Sequence changes in a minibinder against a bacterial G/U mismatch-specific DNA glycosylase

The target was the G/U mismatch-specific DNA glycosylase from Pseudomonadota, and the binder was a minibinder of 85 residues.

Target sequence: MNPLPDLLAPNLAVVFCGINPGLRAAEIGHHFAGRNNRFWTVLHRAGFTPTVFAPEDDARLLDHGCGLTTTVARASASAADLDAAEFRRDAPALIEKLEKYCPRFVAFLGRDAYRPFAPRHAAWGEQRERVGGAIAWLLPNPSGLNRMTLDDLVEAYAELHRAAL

Starting binder, the first baseline: ESYFRKLFKRLAEIFVEILEEKGEDYSMEELSEAYFEALEELEKEIEGDEELKEEFEDLLEFVQSNFDEEALFEELFKMYEEMQQ

Predicted structure:
């Protein structure tokens, strides 16, 4: 199994931050490769990319001023992780990455990714406090397990795209 | 036992019961439909309990960020089987 490399470069407009890759992404070493994950379609429709990227082309995101990072190597949680989930620890490695690469925005993909930095009930959108020097933005999770419609996801991501222009 | 585990157990029960009404062999589409139906049913069961509603929303966010979809459905079946023993 190949490690899932971060897609980072200095001074990106937006770095998207997720937690773990999923089974398919971990297998092939490319982000958001799960068959029901809507990330690439949402990014395109929100204006971040000129086409819907295939997961194998994920590194092209850097050419469009955006990056991706994940915080956990395991491909999926199991039932064993449920008891510990309520006591989720800080993400110091993320802070180091953000301070090093200095993106304008860090966009957290779902509330669980943002939990180390904020109150339990943080609203979608721009957050009051910066994270690692970047403007923090909370986005709905693009997972197929999320009940939110594709159109609603696109609108949330488009709001960030407009702010980052 | 954590709130997350209690809710996950109940979700597993509803999920499997919905699927058993549909037969034995399930496509990914059928599993996904049953999952969302189970979420709706669980949401109704806890509607009057604000603390459980908050834990449920946190569980959904955790699941969306931390579980592969196929792995989640397998874990729900596994949880149900363990509860029957």
């Amino acid at each position: 199994m190949n490690p899932l490399p971060d897609l980072l470069a200095p001074n990106l407009a937006v770095v998207f931050c997720g937690i773990n890759p999923g089974l398919r992404a971990a297998e092939i070493g490319h982000h958001f490769a799960g068959r029901n994950n809507r990330f690439w379609t949402v990014l395109h429709r929100a204006g971040f990319t000129p086409t819907v990227f295939a997961p194998e082309d994920d590194a092209r995101l850097l050419d469009h001023g955006c990056g991706l990072t994940t915080t956990v190597a395991r491909a999926s949680a199991s039932a064993a992780d449920l008891d510990a989930a309520e006591f989720r620890r800080d993400a110091p490695a993320l802070i180091e990455k953000l301070e090093k690469y200095c993106p304008r925005f860090v966009a957290f993909l779902g509330r669980d990714a943002y939990r180390p930095f904020a109150p339990r009930h943080a609203a979608w959108g721009e957050q009051r406090e910066r994270v690692g020097g970047a403007i923090a933005w909370l986005l709905p999770n693009p997972s197929g397990l999320n009940r939110m419609t594709l159109d609603d996801l696109v609108e949330a991501y488009a709001e960030l795209h407009r702010a980052a222009l | 036992e954590s709130y997350f585990r209690k809710l996950f157990k109940r979700l597993a029960e509803i999920f499997v019961e919905i699927l058993e009404e549909k037969g034995e062999d399930y496509s990914m589409e059928e599993l996904s439909e049953a999952y969302f139906e189970a979420l709706e049913e669980l949401e109704k069961e806890i509607e009057g309990d604000e603390e459980l509603k908050e834990e449920f929303e946190d569980l959904l966010e955790f699941v969306q960020s931390n579980f592969d979809e196929e792995a989640l459905f397998e874990e729900l079946f596994k949880m149900y089987e363990e509860m029957q023993q």

Structures and effects alike were computed, each effect by comparing modelled interfaces, and nothing was measured.

The first trial combined p.Arg5Lys and p.Phe8Pro, and the interaction made by this variant was predicted to lose strength against the baseline. Both positions lie in helix 1. Arg5 had formed a salt bridge with target Asp83 and a side-chain hydrogen bond to the backbone of target Ala79, while Phe8 had packed against target Leu82. Neither replacement kept a steady contact, and the whole binder shifted on the target. Lysine retains the positive charge, so the likelier disturbance was proline, which fits poorly inside a helix, although the pair was not separated. The baseline was unchanged.

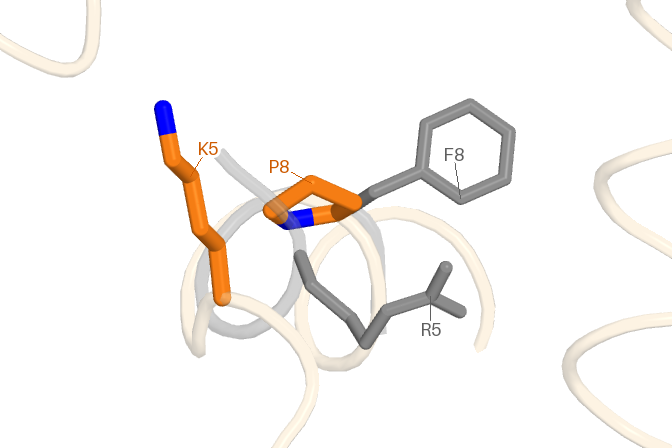
Close-up of p.Arg5Lys and p.Phe8Pro, with the old side chains in gray and the new ones in orange, the old binder being laid onto the new pose; no target residue, which would be blue, is close enough to be drawn. Throughout, dashed lines are the polar contacts of just the one model drawn; the text goes by what most predictions agree on, which may be fewer bonds.

If p.Phe56Tyr and p.Leu59Phe were introduced together into the binder, binding to the target was predicted to stay about the same. Both residues sit in helix 3 and had been marginal, Phe56 beside target Arg147 and Leu59 beside target Leu82. Tyr56 remained just as marginal, and Phe59 lost its slight contact. Elsewhere, Asp58 gave up a salt bridge with target Arg115. The small effect probably reflects how little either side chain had contributed. Neither mutation was carried forward.

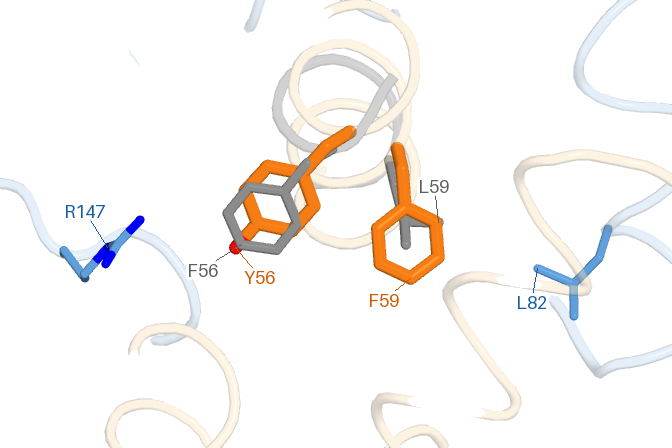
Close-up of p.Phe56Tyr and p.Leu59Phe, with target Leu82 and Arg147.

It would seem that p.Glu61Gln with p.Phe62Leu, also in helix 3, left the predicted affinity for the target lower. Glu61 had packed against target Arg111, formed a salt bridge with it and hydrogen-bonded to its backbone. Gln61 kept the packing and the hydrogen bond but, being neutral, could not keep the salt bridge, which may explain part of the loss. Phe62 had packed on target Leu82 and Asp112, whereas Leu62 turned to target Phe87. Asn66 also lost its hydrogen bonds to target Ala77 and Asp112. The shares of the two mutations remain unknown, and the baseline stood.

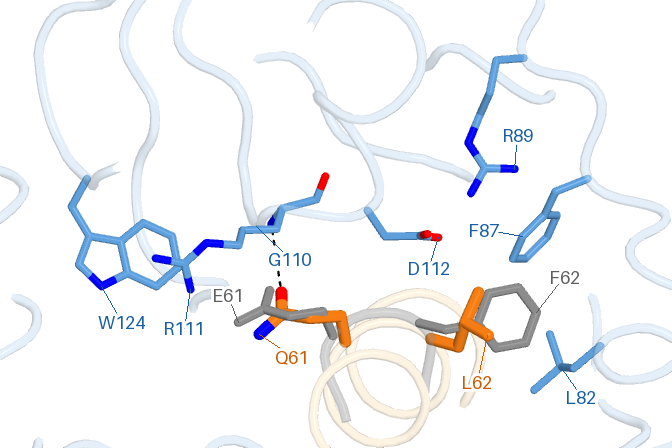
Close-up of p.Glu61Gln and p.Phe62Leu, with target Leu82, Phe87, Arg89, Gly110, Arg111, Asp112 and Trp124.

Once p.Glu61Asp and p.Phe67His were in the sequence, affinity was expected to be higher. Phe67, in the loop before helix 4, had packed on target Ala77 and Ser78. His67 kept that packing, extended it to target Asn20, Pro21 and Gly22, and added hydrogen bonds to Asn20 and, between backbones, to Ala77. Asp61 exchanged the salt bridge with target Arg111 for one with Arg115, though it lay near the like charge of target Asp112. The binder also shifted, losing the helix 1 contacts of Ser2, Phe4 and Arg5. Histidine, both aromatic and polar, plausibly suited this polar loop better than phenylalanine, but the gain belongs to the pair. Both mutations entered the baseline.

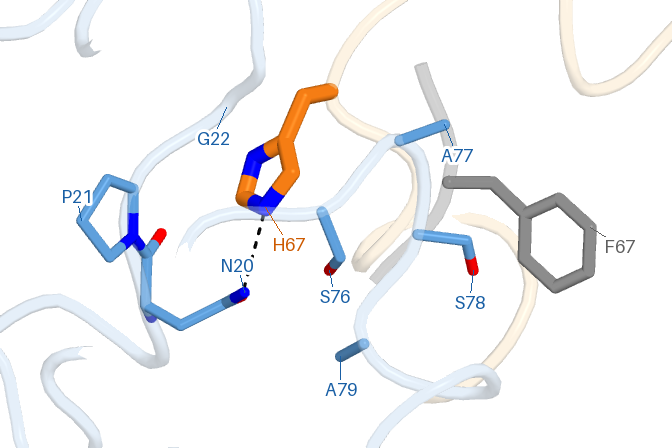
Close-up of p.Phe67His, the old binder laid onto the new pose, with target Asn20, Pro21, Gly22, Ser76, Ala77, Ser78 and Ala79.

Once p.His67Ile and p.Glu69Gln were made, the modelled interaction with the target was severely undermined. Ile67 kept only a faint contact with target Ala77, losing the hydrogen bonds and the broad packing of His67. At the start of helix 4, Gln69 preserved the packing of Glu69 on target Asn36 and Leu145 and even added a hydrogen bond to Asn36. The contacts therefore point to position 67, where isoleucine's side chain cannot form hydrogen bonds, although neither mutation was tested alone. His67 and Glu69 stayed in the baseline.

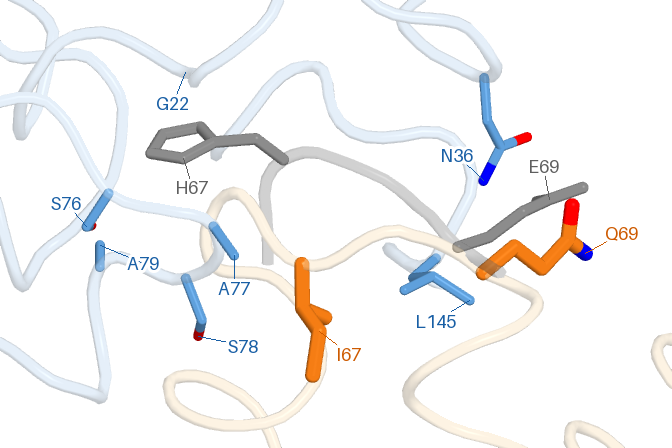
Close-up of p.His67Ile and p.Glu69Gln, with target Gly22, Asn36, Ser76, Ala77, Ser78, Ala79 and Leu145.

The interaction made by the variant with p.Glu55Gln and p.Glu75Met was predicted to keep roughly the strength of the baseline. In helix 3, Glu55 had formed a salt bridge with target Arg120, and the neutral Gln55 was left with only a slight contact. In helix 4, residue 75 touched nothing steadily before or after. Asp58 of the binder also paired with Arg120, which may have cushioned the loss. Neither mutation was adopted.

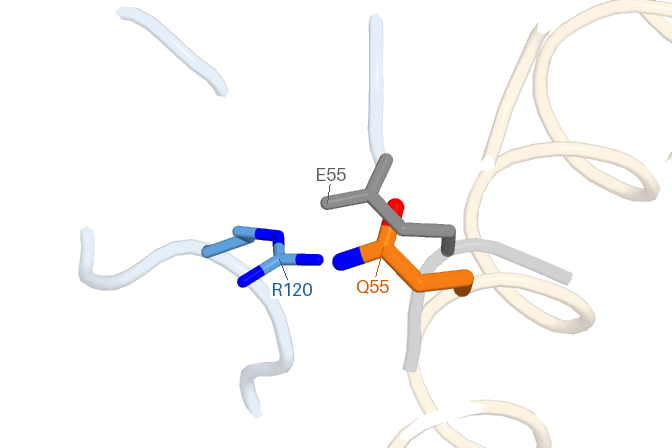
Close-up of p.Glu55Gln, with target Arg120.

If p.Leu60Ile and p.Asp61Glu were introduced into helix 3, binding to the target was predicted to weaken. Residue 60 was marginal beside target Arg147 with either side chain. Glu61, the residue of the starting design, still packed on target Arg111 and lay near Asp112, but it lost the salt bridge that Asp61 had made with target Arg115. Nearby, Glu57 lost its salt bridge with Arg111. Fewer charge pairs offer a plausible reason for the decline. The baseline kept Leu60 and Asp61.

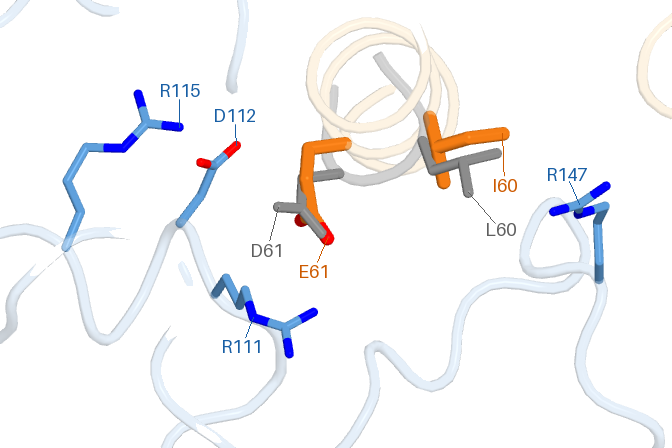
Close-up of p.Leu60Ile and p.Asp61Glu, with target Arg111, Asp112, Arg115 and Arg147.

It would seem that p.Ser32Met with p.Ser65Gly left the predicted affinity for the target higher. Ser32, in helix 2, had made no steady contact, whereas Met32 packed on target Leu145. Ser65, at the end of helix 3, had packed on target Ala79; Gly65 instead formed a hydrogen bond with it, backbone to backbone. A nonpolar side chain against leucine and a residue small enough for close approach are both reasonable explanations, and the trial did not separate them. Both mutations joined the baseline.

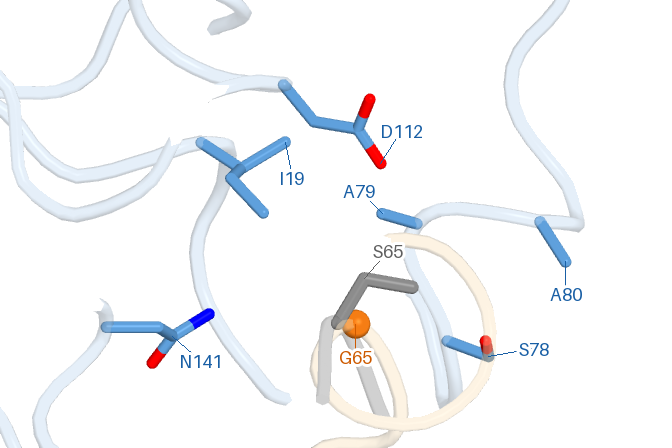
Close-up of p.Ser65Gly, with target Ile19, Ser78, Ala79, Ala80, Asp112 and Asn141.

Once p.Glu43Gln and p.Gln64His were in the sequence, affinity was expected to be lower. In helix 2, Glu43 had formed a salt bridge with target Arg147, which Gln43 replaced with a hydrogen bond. In helix 3, His64 kept the contacts of Gln64, namely a hydrogen bond from its backbone to target Asn141 and packing on Asn141 and Asn146. The visible difference was thus the lost charge pair at position 43, a likely but unproven cause. The baseline remained as it was.

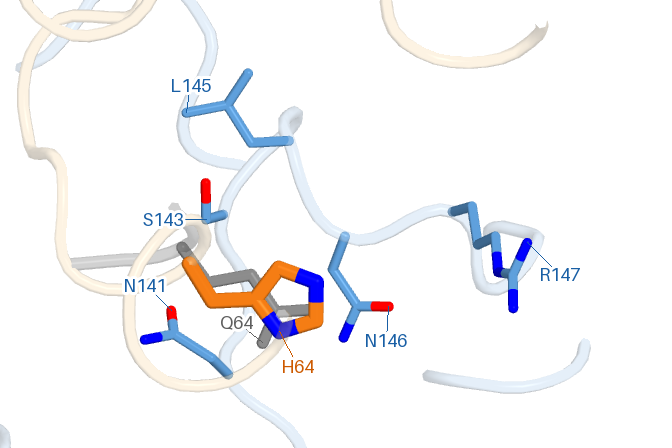
Close-up of p.Gln64His, with target Asn141, Ser143, Leu145, Asn146 and Arg147.

Once p.Glu54Arg and p.Leu60Phe were made in helix 3, the modelled interaction with the target was undermined. Glu54 had packed on target His121 and hydrogen-bonded to it, with further backbone hydrogen bonds to Arg120 and His121. Arg54 kept only slight contact with the two. Phe60 gained packing on target Asn146 and Arg147, but Phe56 lost its own packing on Arg147, and Glu57 its salt bridge with Arg111. Placing a positive charge beside Arg120 was probably unfavorable. Neither mutation was retained.

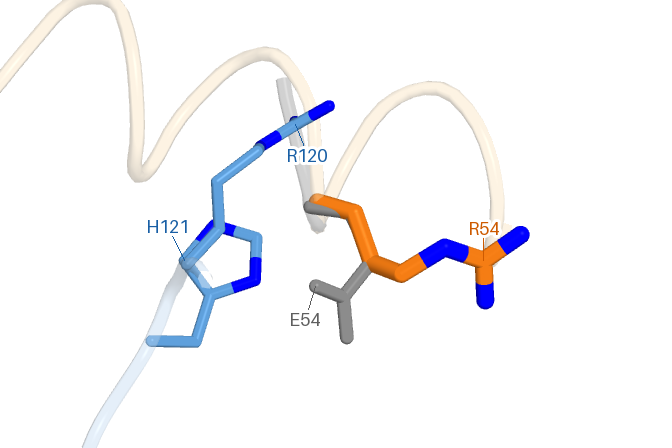
Close-up of p.Glu54Arg, with target Arg120 and His121.

The interaction made by the variant with p.Tyr35Arg and p.Glu57Val was predicted to lose a great deal of strength against the baseline. Tyr35, in helix 2, had packed on target Leu145 and hydrogen-bonded to its backbone. Glu57, in helix 3, had formed a salt bridge with target Arg111 and packed on His121. The model could not place the variant reliably, so its new contacts cannot be read. The loss of Glu57's negative charge opposite an arginine may have contributed, as may the loss of the aromatic ring at position 35. The baseline kept both original residues.

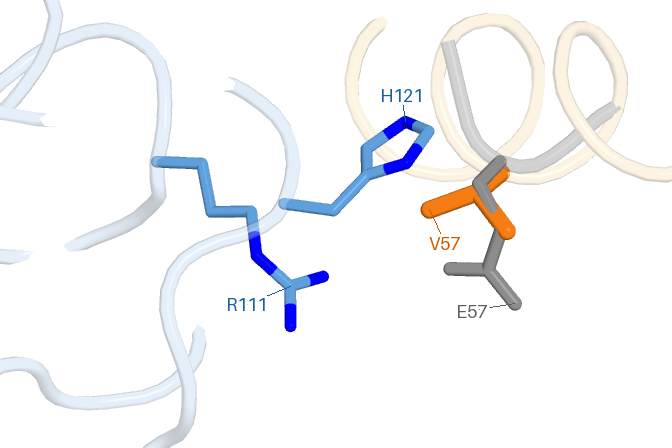
Close-up of p.Glu57Val, the variant laid onto the earlier design's pose, with target Arg111 and His121.

If p.Asn66Tyr and p.Glu69Pro were introduced into the binder, binding to the target was predicted to improve. Asn66, in the loop after helix 3, had brushed target Ala77, Ser78, Ser143 and Leu145 without settling on any; Tyr66 packed on Ser78. Pro69 gave up the hydrogen bond of Glu69 to target Asn36 but kept the packing on Asn36 and Leu145. The larger aromatic side chain at position 66 may account for the gain, while proline is commonly tolerated at the start of a helix, where residue 69 lies. Both mutations were carried forward together.

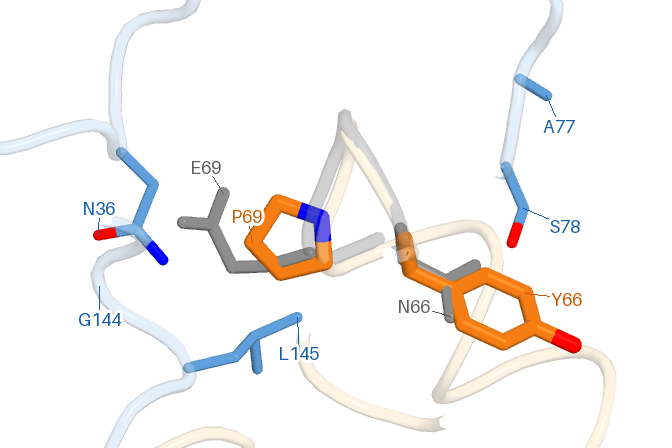
Close-up of p.Asn66Tyr and p.Glu69Pro, with target Asn36, Ala77, Ser78, Gly144 and Leu145.

It would seem that p.Val63Thr with p.Gln64Glu, neighbors in helix 3, left the predicted affinity for the target about where it was. Thr63 remained as marginal beside target Leu145 as Val63 had been. Glu64 retained the backbone hydrogen bond to target Asn141 and the packing on Asn141 and Asn146. Tyr35 lost its hydrogen bond to the backbone of Leu145, and Gly65 its backbone hydrogen bond to Ser78, apparently at little cost. The preserved local contacts are consistent with the small effect. The baseline did not change.

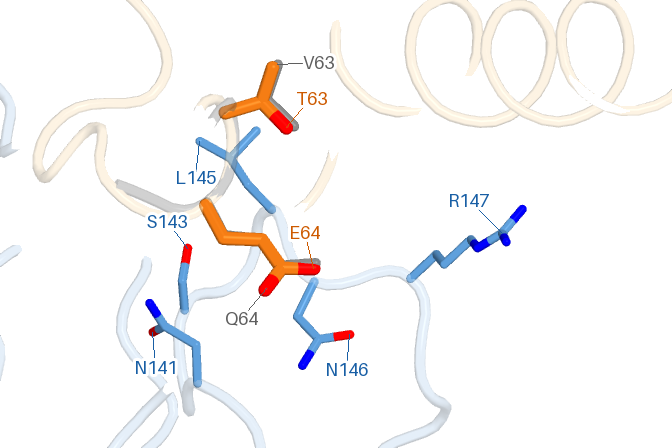
Close-up of p.Val63Thr and p.Gln64Glu, with target Asn141, Ser143, Leu145, Asn146 and Arg147.

Once p.Tyr35Met and p.Phe56Leu were in the sequence, affinity was expected to be lower. Met35 lost both the packing of Tyr35 on target Leu145 and its hydrogen bond there, and Leu56 lost the packing of Phe56 on target Arg147. Phe73 also came away from Leu145. New packing by Phe36 on Asn146 and by Leu60 on Arg147 did not compensate. Removing two aromatic rings probably cost contact area, though the share of each is unknown. Tyr35 and Phe56 stayed.

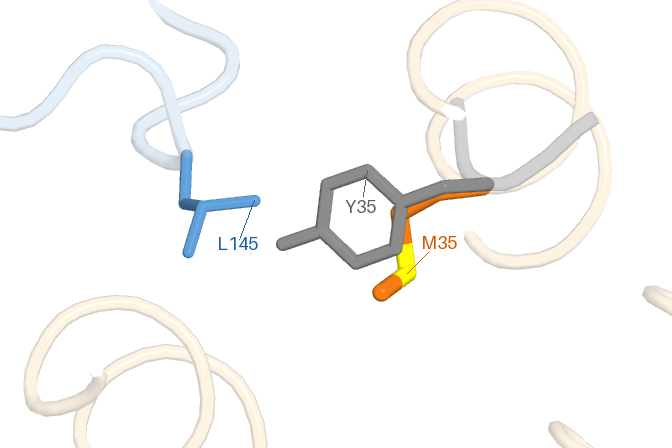
Close-up of p.Tyr35Met, with target Leu145.

Once p.Glu20Lys and p.Tyr66Phe were made, the modelled interaction with the target was preserved much as in the baseline. Residue 20, in helix 1, made no steady contact in either form. Phe66 packed on target Ser78 as Tyr66 had, although Gly65 lost its backbone hydrogen bond to the same residue. The aromatic ring at position 66 therefore seems to matter more than its hydroxyl group. Neither mutation was adopted.

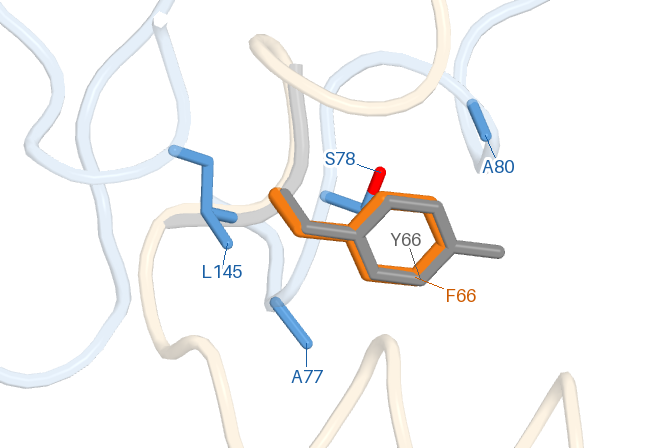
Close-up of p.Tyr66Phe, with target Ala77, Ser78, Ala80 and Leu145.

The interaction made by the variant with p.Gln64Leu and p.Leu72Tyr was predicted to lose strength against the baseline. Leu64 kept the contacts of Gln64 with target Asn141 and Asn146 and added packing on Leu145. In helix 4, however, Leu72 had packed on Leu145, and Tyr72 scarcely reached it. Glu55 also lost its salt bridge with target Arg120. The bulkier, more polar tyrosine may have fitted less well against leucine, but the paired change leaves this open. The baseline was kept.

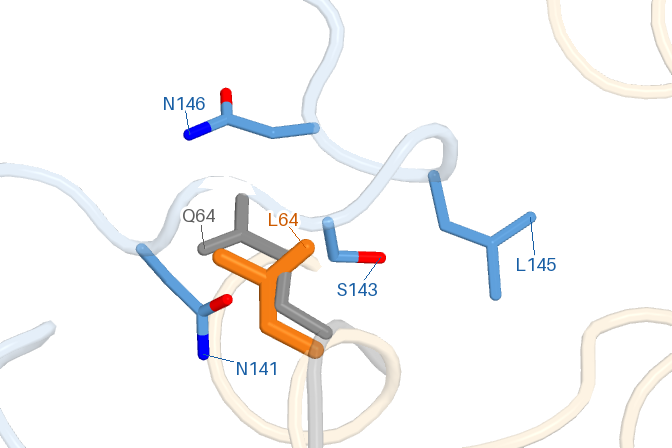
Close-up of p.Gln64Leu, with target Asn141, Ser143, Leu145 and Asn146.

If p.Gln64Lys and p.Glu70Ile were introduced into the binder, binding to the target was predicted to weaken. Lys64 still packed on target Asn141 and Asn146 but lost the backbone hydrogen bond to Asn141. Ile70, in helix 4, gained only a slight contact with target Arg35. Salt bridges from Glu55 to Arg120 and from Glu57 to Arg111 also disappeared. Together the mutations made the binder less negative, which plausibly suited an arginine-rich surface less well. Neither was carried forward.

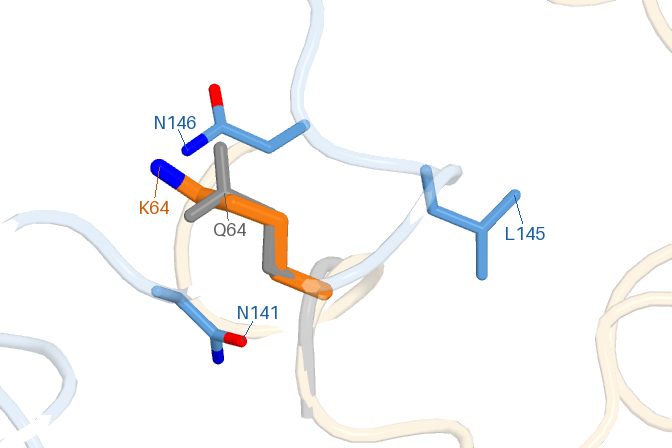
Close-up of p.Gln64Lys, with target Asn141, Leu145 and Asn146.

The best design overall was therefore the baseline established with p.Asn66Tyr and p.Glu69Pro, which also carried p.Ser32Met, p.Glu61Asp, p.Ser65Gly and p.Phe67His. Its binding was predicted to be far stronger than that of the starting design.

Final binder: ESYFRKLFKRLAEIFVEILEEKGEDYSMEELMEAYFEALEELEKEIEGDEELKEEFEDLLDFVQGYHDPEALFEELFKMYEEMQQ

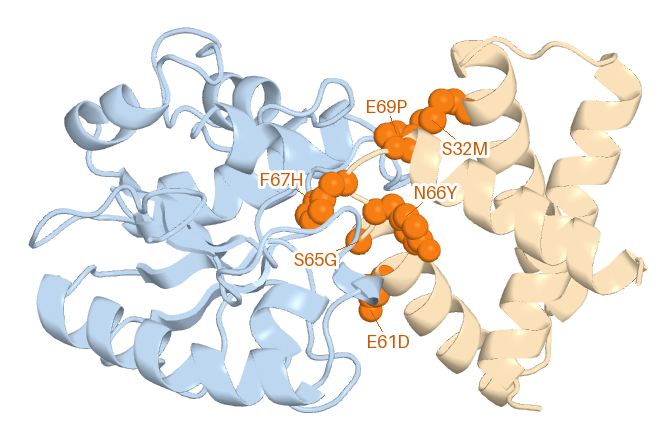
The whole final complex, with the target in pale blue, the binder in pale orange and the side chains that differ from the start shown as orange spheres.

For this target, the predictions favored a binder whose helix 3 presented acidic side chains to arginines. Glu55 and Asp58 faced Arg120, Glu57 faced Arg111, and Glu43 in helix 2 faced Arg147. Neutral or positive replacements at positions 43, 54 and 57 accompanied losses, always alongside a second mutation, whereas Glu55 tolerated glutamine. At position 61, aspartate was part of an improvement, and both glutamine and a return to glutamate belonged to weaker pairs.

Around target Leu145, the predictions favored nonpolar and aromatic side chains: Met32, Tyr35, Phe36, Leu72 and Phe73. Arginine and methionine at position 35 both came with losses, but the hydrogen bond of Tyr35 appeared dispensable. In the loop, His67 had the broadest contacts, and isoleucine there accompanied a severe loss. An aromatic residue at position 66, glycine at 65 and proline at 69 completed the favored segment. Position 64 accepted glutamine or glutamate, while histidine, leucine and lysine appeared only in weaker pairs. The predictions also advised against positive charge near the target's arginines and, more tentatively, against proline within helix 1. Because the mutations were made in pairs, these preferences remain provisional.